# Design review: a minibinder for a bacterial DUF2726 protein

The target is a bacterial DUF2726 domain-containing protein, possibly just one domain of it. Its site is mostly helical, with an adjoining loop.

Target sequence: TRLTGGHDYLYKQYEEVRREYLNKHRKVSKYESENLMYSLIREILATEDYSDLEVTPHYQLREIIKDFTLLTKEESKYAGHGNTHVDFLIYNKISKTSVLAIEVDGYSYHQKESEQGKRDLLKNNILKKYRIPLLRFPTNGSGEKEKLIAKLEEIYN

The starting design, an 85-residue minibinder, meets this site with two helices and the loop between them.

Starting sequence: NNNDGFSEEEQKKIAISSLQGLKYFLSHDDLPLDKRAFIFSESAKLFEMVFEAADNLREGKGKESLEILIEVRTKMDKIIEEDIQ

Backbone model:
């Protein structure tokens, strides 16, 4: 019922493809670009260099910054809203500190001088005030693996 | 017999080639993220076919498994030709 002898390599290849497909099929968003980004982040963090790090999708901004003493009134209103979040937060699971916020921008649709664009600026400024690095990936871009690794190396050097 | 046109070794090579091509769709290459997302979404049927081929192989249905993998390869080539260039 199974191929034997020289077919162990083939079974290993099937298992590898199944594992990769199931990992990328984990839906954290209705947007497939975010699901692929989630899989990429998890792949990078699975390496020995980053074993202390974890990623959480859709993490509330107010849980990241903890106190609002550095914020303007407008920033406090925005950050306090329950629906305000980053697409992904990489955090150190040992020290429980935020390491890197990640946004996947479907943007050319959303970069107009809209209310959305204004809220993006507020988010950027808030993260900067609390010294939380932010990496944005436009969906019409590429090279996300190299950029994320470079950013993580920058943070840990 | 069952190996008309393909030896057992050739059948194994076709299966491996199909699996390696499918791993290509999982790579993070030079394509824009939204295009990679589209290709992955369009490839979902191919992944299901690969799982069926593996099940057939485990059940001793090697011919059926190989036929599925040849079809997967053909469909992957069309996606590559039409969407990746």
């Amino acid at each position: 019922t199974r191929l034997t002898g020289g077919h162990d390599y083939l079974y290993k290849q099937y298992e590898e493809v199944r594992r990769e497909y199931l990992n990328k099929h984990r839906k954290v968003s209705k947007y497939e670009s975010e699901n692929l980004m989630y899989s990429l982040i998890r792949e990078i963090l699975a390496t020995e260099d980053y074993s202390d790090l974890e990623v959480t999708p859709h993490y509330q901004l107010r849980e990241i910054i903890k106190d609002f003493t550095l914020l303007t009134k407008e920033e406090s209103k925005y950050a306090g809203h329950g629906n305000t979040h980053v697409d992904f937060l990489i955090y150190n699971k040992i020290s429980k500190t935020s390491v890197l916020a990640i946004e996947v921008d479907g943007y050319s649709y959303h970069q107009k001088e809209s209310e959305q664009g204004k809220r993006d600026l507020l988010k950027n400024n808030i993260l900067k005030k609390y010294r939380i690095p932010l990496l944005r990936f436009p969906t019409n871009g590429s090279g996300e693996k190299e950029k994320l690794i470079a950013k993580l190396e920058e943070i840990y050097n | 017999n069952n190996n008309d046109g393909f030896s057992e070794e050739e059948q194994k090579k076709i299966a491996i080639s199909s699996l390696q091509g499918l791993k290509y769709f999982l790579s993070h290459d030079d394509l824009p993220l939204d295009k990679r997302a589209f290709i992955f979404s369009e490839s979902a049927k191919l992944f299901e076919m690969v799982f069926e081929a593996a099940d057939n192989l485990r059940e001793g249905k090697g011919k059926e498994s190989l036929e599925i993998l040849i079809e997967v390869r053909t469909k992957m080539d069309k996606i590559i030709e039409e969407d990746i260039q």

All structures here are modelled, and each effect on binding is a computed judgement of the interface, not a measurement. Every round compares a pair of binder mutations with the reference, the best design so far.

## The second helix and its neighbours

Round 1 makes A53E and E59K, where neither original residue holds a steady target contact. The prediction is essentially unchanged. Glu53 reaches target Tyr14 without evident benefit, Lys59 finds no partner, and the start remains the reference.

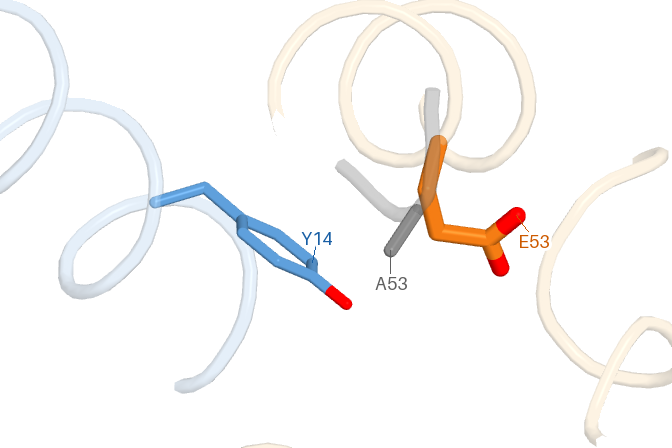
A53E beside target Tyr14, with the old side chain gray, the new one orange and the target blue. Here and below, any dashes link polar atoms that lie close in one sampled model; the discussion ignores those that don't recur across predictions.

In round 2, R36A replaces an arginine salt-bridged to target Glu144, and F40Q a ring lying against target Tyr21 and Leu36. The variant comes out far behind in the prediction and cannot be placed reliably. Losing the charge pair, the aromatic packing or both could be responsible.

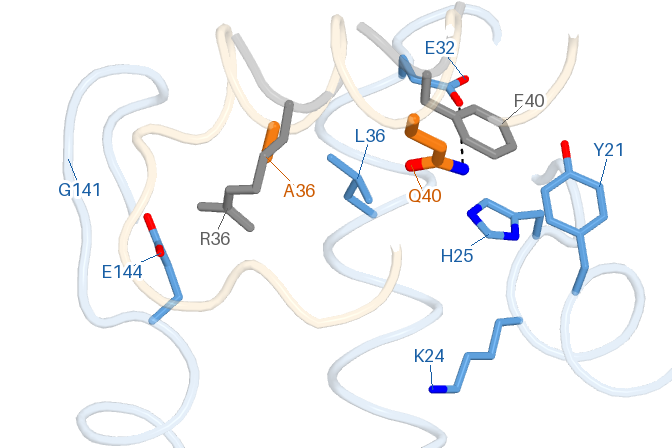
F40Q and R36A, with target Tyr21, Leu36 and Glu144.

Round 3 combines D34N, at a backbone hydrogen bond to target Thr139, with F51E, where phenylalanine rests on target Arg18. The predicted effect is neutral. Asn34 keeps the backbone bond and Glu51 forms a salt bridge with Arg18, perhaps an even trade for the ring.

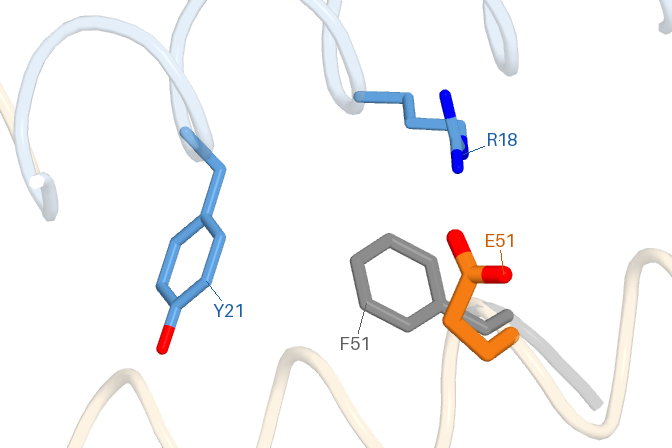
F51E near target Arg18 and Tyr21.

Round 4 tries L26I and A37H. Binder Leu26 has a backbone hydrogen bond to target Lys24, while Ala37 sits against target Glu32 and Ser33. The predicted effect is strongly negative, with no dependable binding arrangement. Histidine may be too bulky here, though L26I could contribute.

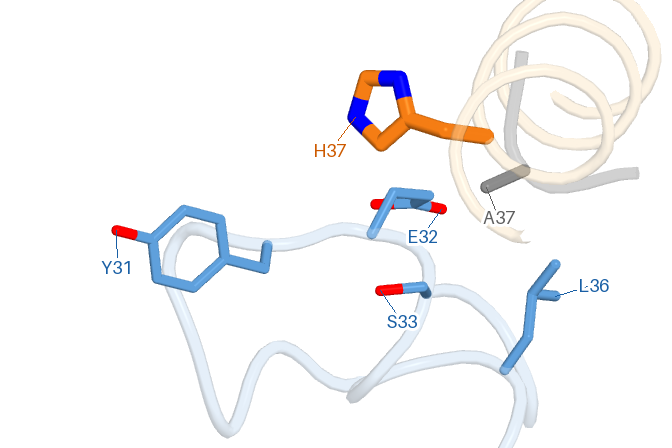
A37H laid onto the earlier design's pose, near target Glu32, Ser33 and Leu36.

## The target's N-terminal helix

Round 5 introduces K12I, replacing a lysine that grazes target Gly6, and F51R, replacing the ring on target Arg18. This pair comes out far ahead in the prediction and becomes the reference. Ile12 nestles against target Gly6, His7 and Leu10, Arg51 lies along target Tyr11 and Tyr14, and binder Glu8 gains a hydrogen bond to His7. Both mutations plausibly improve packing on this helix, and their shares cannot be separated.

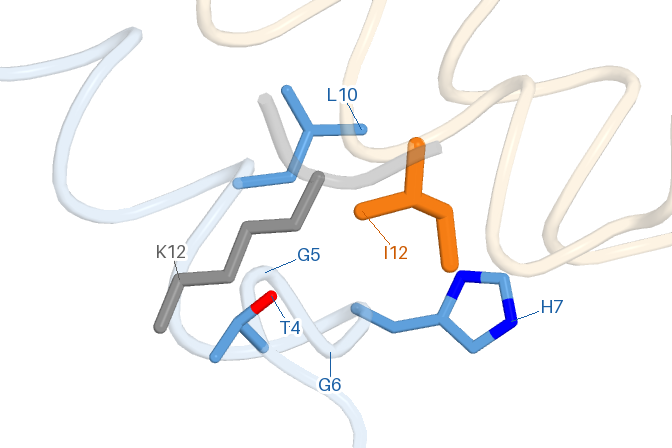
K12I with target Gly6, His7 and Leu10.

Round 6 alters that isoleucine with I12S and adds L26F, where leucine now touches target Glu20 and Tyr21. The prediction puts it far behind. Phe26 keeps the same partners, but Ser12 only brushes target Gly6, so lost nonpolar packing is the likelier cause.

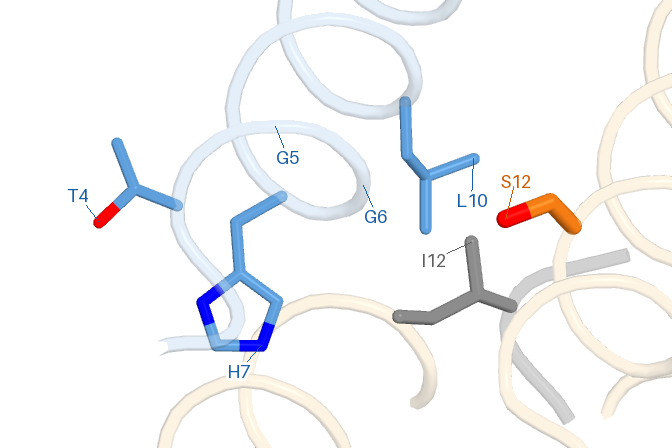
I12S beside target Gly6, His7 and Leu10.

In round 7, I12L and R51Y replace the residues covering the target's Gly6, His7 and Leu10 patch and its Tyr11 and Tyr14. The predicted effect is negative. The binder shifts, with Leu12 on target Leu10 and Tyr11, and Tyr51 on target Arg18. Since leucine is about as hydrophobic as isoleucine, shape may matter too.

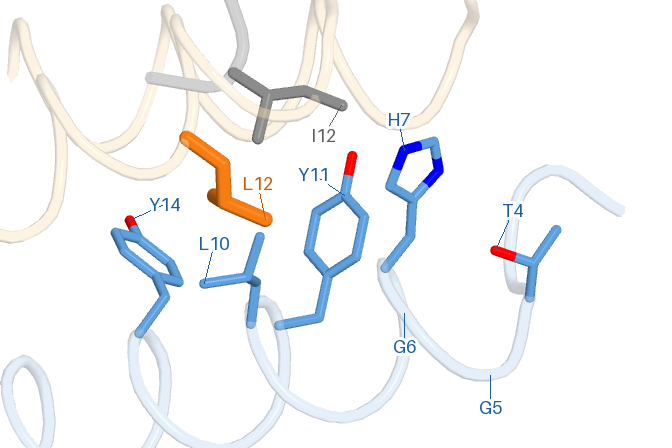
I12L among target Gly6, His7, Leu10 and Tyr11.

## The central face and the target loop

Round 8 pairs L19F, at a contact with target Gln13 and Tyr14, with F40H, whose original ring lies among target Tyr21, Lys24, His25, Glu32 and Leu36. It falls far behind in the prediction. Phe19 adds target Val17 and His40 hydrogen-bonds to Tyr21 and Glu32, yet contacts with target His7 are lost. Extra bulk at 19 or the cost of burying a polar ring at 40 may outweigh the gains.

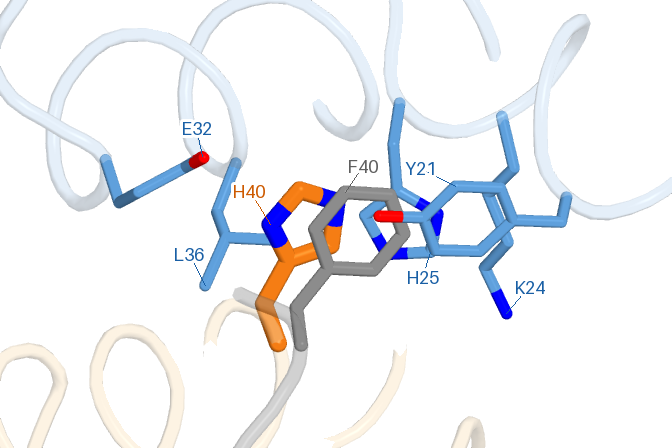
F40H with target Tyr21, His25, Glu32 and Leu36.

Round 9 makes D29A, where aspartate skims target Ser142, and A37K, at the alanine against target Glu32 and Ser33. The predicted effect is heavily negative, and no trustworthy placement emerges. Lysine could in principle pair with Glu32 but probably lacks room.

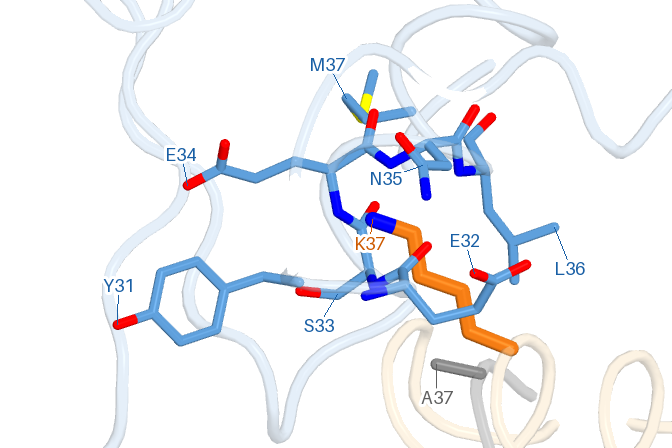
A37K overlaid on the earlier design's pose, near target Glu32, Ser33 and Leu36.

Round 10 brings F25L, at a position without lasting target contact, and D34S, at the backbone link to target Thr139. The variant comes out ahead in the prediction, and both mutations join the reference. Ser34 keeps that link and adds a hydrogen bond to the Thr139 backbone, a job suited to a short hydroxyl side chain. Leu25 stays off the interface but could act indirectly.

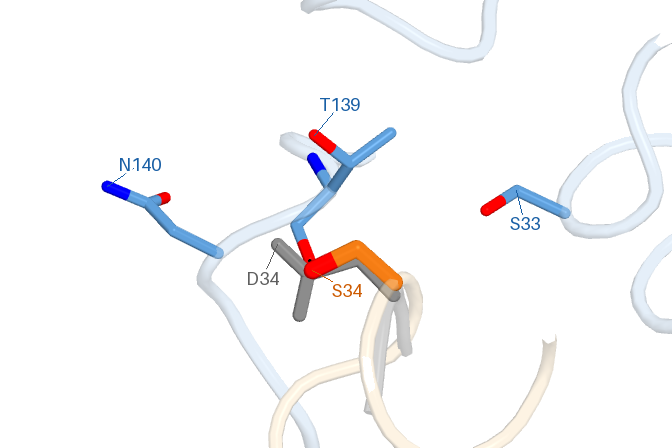
D34S beside target Ser33, Thr139 and Asn140.

In round 11, L31Y changes a leucine lightly touching target Gly141 and Ser142, and R36V changes the partner of target Glu144. The pair lands far behind in the prediction, its position on the target uncertain. As in round 2, the salt bridge is a suspect, though tyrosine might also crowd the loop.

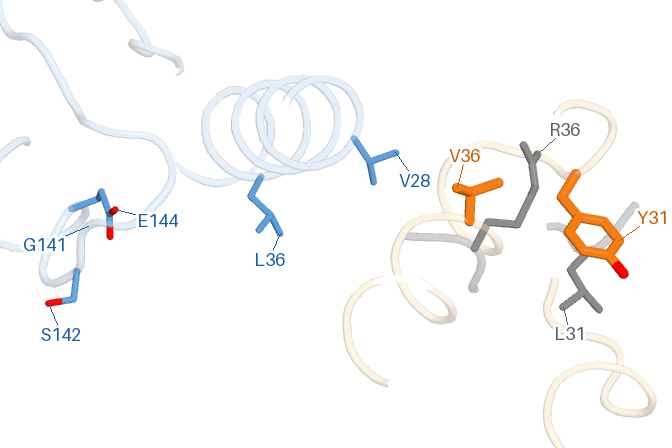
R36V and L31Y near target Gly141, Ser142 and Glu144.

## Along the target's first helix

Round 12 applies I12D at the target's Gly6, His7 and Leu10 patch, and R51I where arginine lies on target Tyr11 and Tyr14 and now pairs with target Glu15. A large negative effect is predicted. Asp12 hydrogen-bonds to His7 but gives up the packing, and Ile51 retains only Tyr14. Either loss could explain the result.

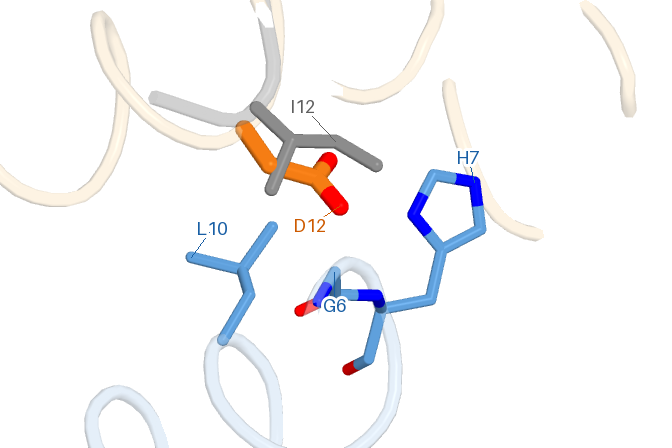
I12D with target Gly6, His7 and Leu10.

Round 13 tests I12M at the same patch, with L31T at the glancing contact with target Gly141 and Ser142. It comes out far behind in the prediction. Thr31 remains peripheral, whereas Met12 holds only target Leu10 and binder Glu8 leaves target His7. Flexible methionine seems a poor substitute for compact isoleucine.

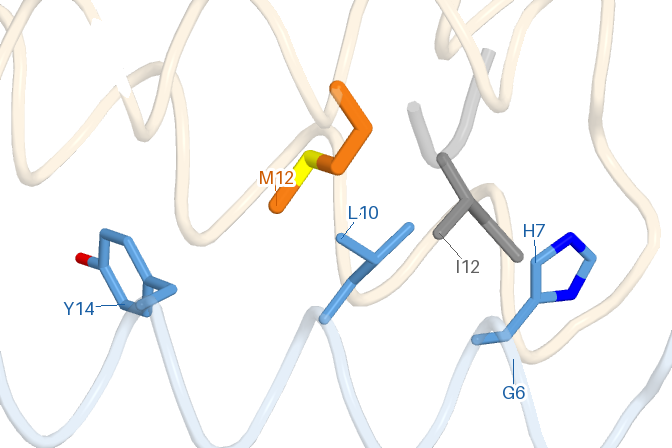
I12M near target Gly6, His7, Leu10 and Tyr14.

Round 14 combines L26R, where leucine meets target Tyr21, with F47Q, where the ring spans target Tyr14, Val17 and Leu22. The prediction is about level, so neither is kept. Arg26 still meets Tyr21, and Gln47 rests on target Tyr14 and Arg18. Long polar side chains can apparently supply enough packing here.

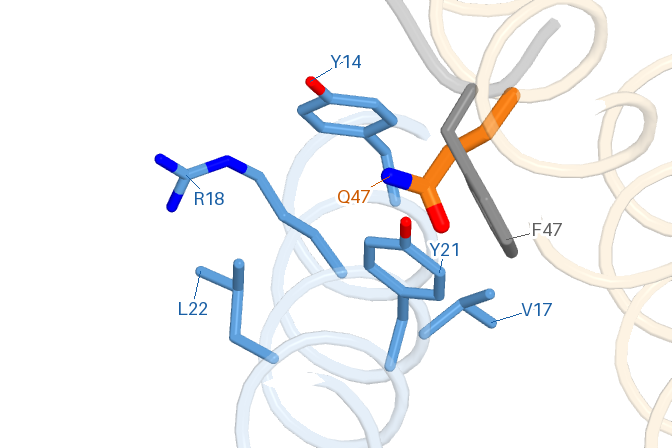
F47Q among target Tyr14, Val17, Arg18 and Leu22.

## Both ends of the interface

Round 15 makes A37I, against target Glu32 and Ser33, and R58K, where arginine pairs with target Asp8 and leans on target Tyr11. The predicted effect is strongly negative. Ile37 also reaches target Leu36, but binder Lys23 loses target Val17 and Tyr21, and Lys58 lacks the salt bridge. Wedging by the larger residue 37 and the missing charge pair are both plausible causes.

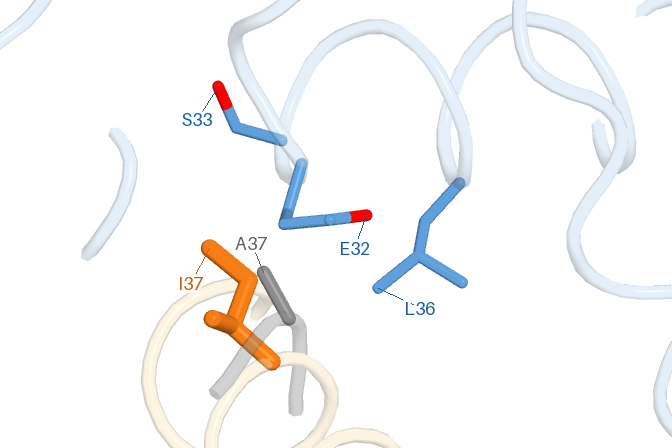
A37I with target Glu32, Ser33 and Leu36.

Round 16 joins E9H, at a residue with no regular target partner, to I12P, on target Gly6, His7 and Leu10. The variant falls far behind in the prediction. Pro12 makes only faint contact with target Leu3 and Leu10, and His9 stays unengaged. Proline probably sacrifices the packing and may distort the binder's helix.

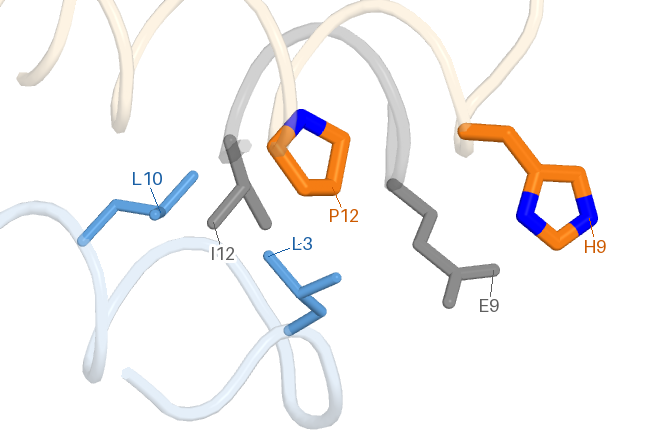
I12P and E9H, with the old binder laid onto the new pose, near target Leu3 and Leu10.

Round 17 tries L33F and F40Y. Binder Leu33 sits on target Ser33, Leu36 and Thr139, with backbone bonds to Thr139 and Gly141, while Phe40 touches target Leu22, His25, Glu32 and Leu36. The predicted effect is large and negative. Phe33 reaches target Met37 and Glu144 but loses Leu36 and the Gly141 bond, and Tyr40 gains a backbone hydrogen bond with target Tyr21. The added bulk may unseat the binder from the target loop.

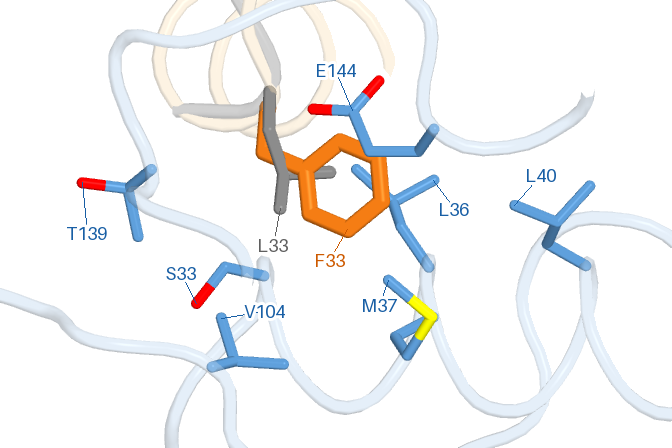
L33F among target Ser33, Leu36, Met37, Thr139 and Glu144.

## The interface as a whole

The best-ranked design is that of round 10. It carries K12I, F25L, D34S and F51R, and comes out far ahead of the start in the prediction, with a confidently modelled interface.

Final sequence: NNNDGFSEEEQIKIAISSLQGLKYLLSHDDLPLSKRAFIFSESAKLFEMVREAADNLREGKGKESLEILIEVRTKMDKIIEEDIQ

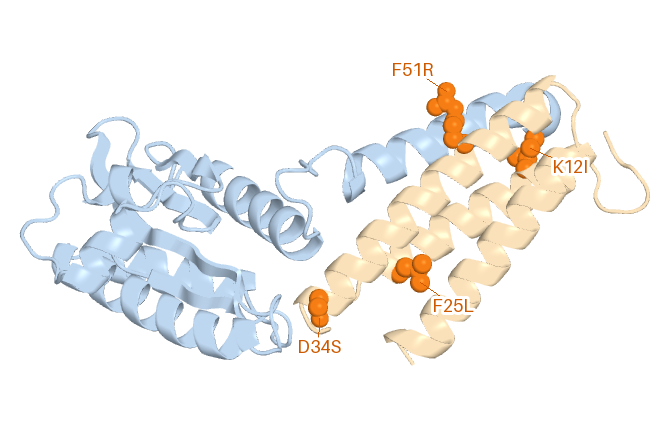
The final complex, with the target pale blue, the binder pale orange and side chains that differ from the start as orange spheres.

Because mutations always come in pairs, preferences at single positions are inferences. On the target's first helix, the predictions favor a compact, β-branched hydrophobic residue, isoleucine, at binder position 12, covering target Gly6, His7 and Leu10. They also favor arginines at 51 and 58, which combine packing on tyrosine with salt bridges to target Glu15 and Asp8, respectively.

Toward the target loop, they favor binder Leu33 and Ser34 bonded to the target backbone around Thr139, Arg36 paired with target Glu144, a small Ala37 against target Glu32 and Ser33, and a nonpolar Phe40 on target Leu36. Binder positions 26, 47, 53 and 59 appear more tolerant. The predictions argue against enlarging residues 33 or 37, making 40 more polar, or replacing Ile12 or Arg36, and a new hydrogen bond should not be expected to repay lost packing.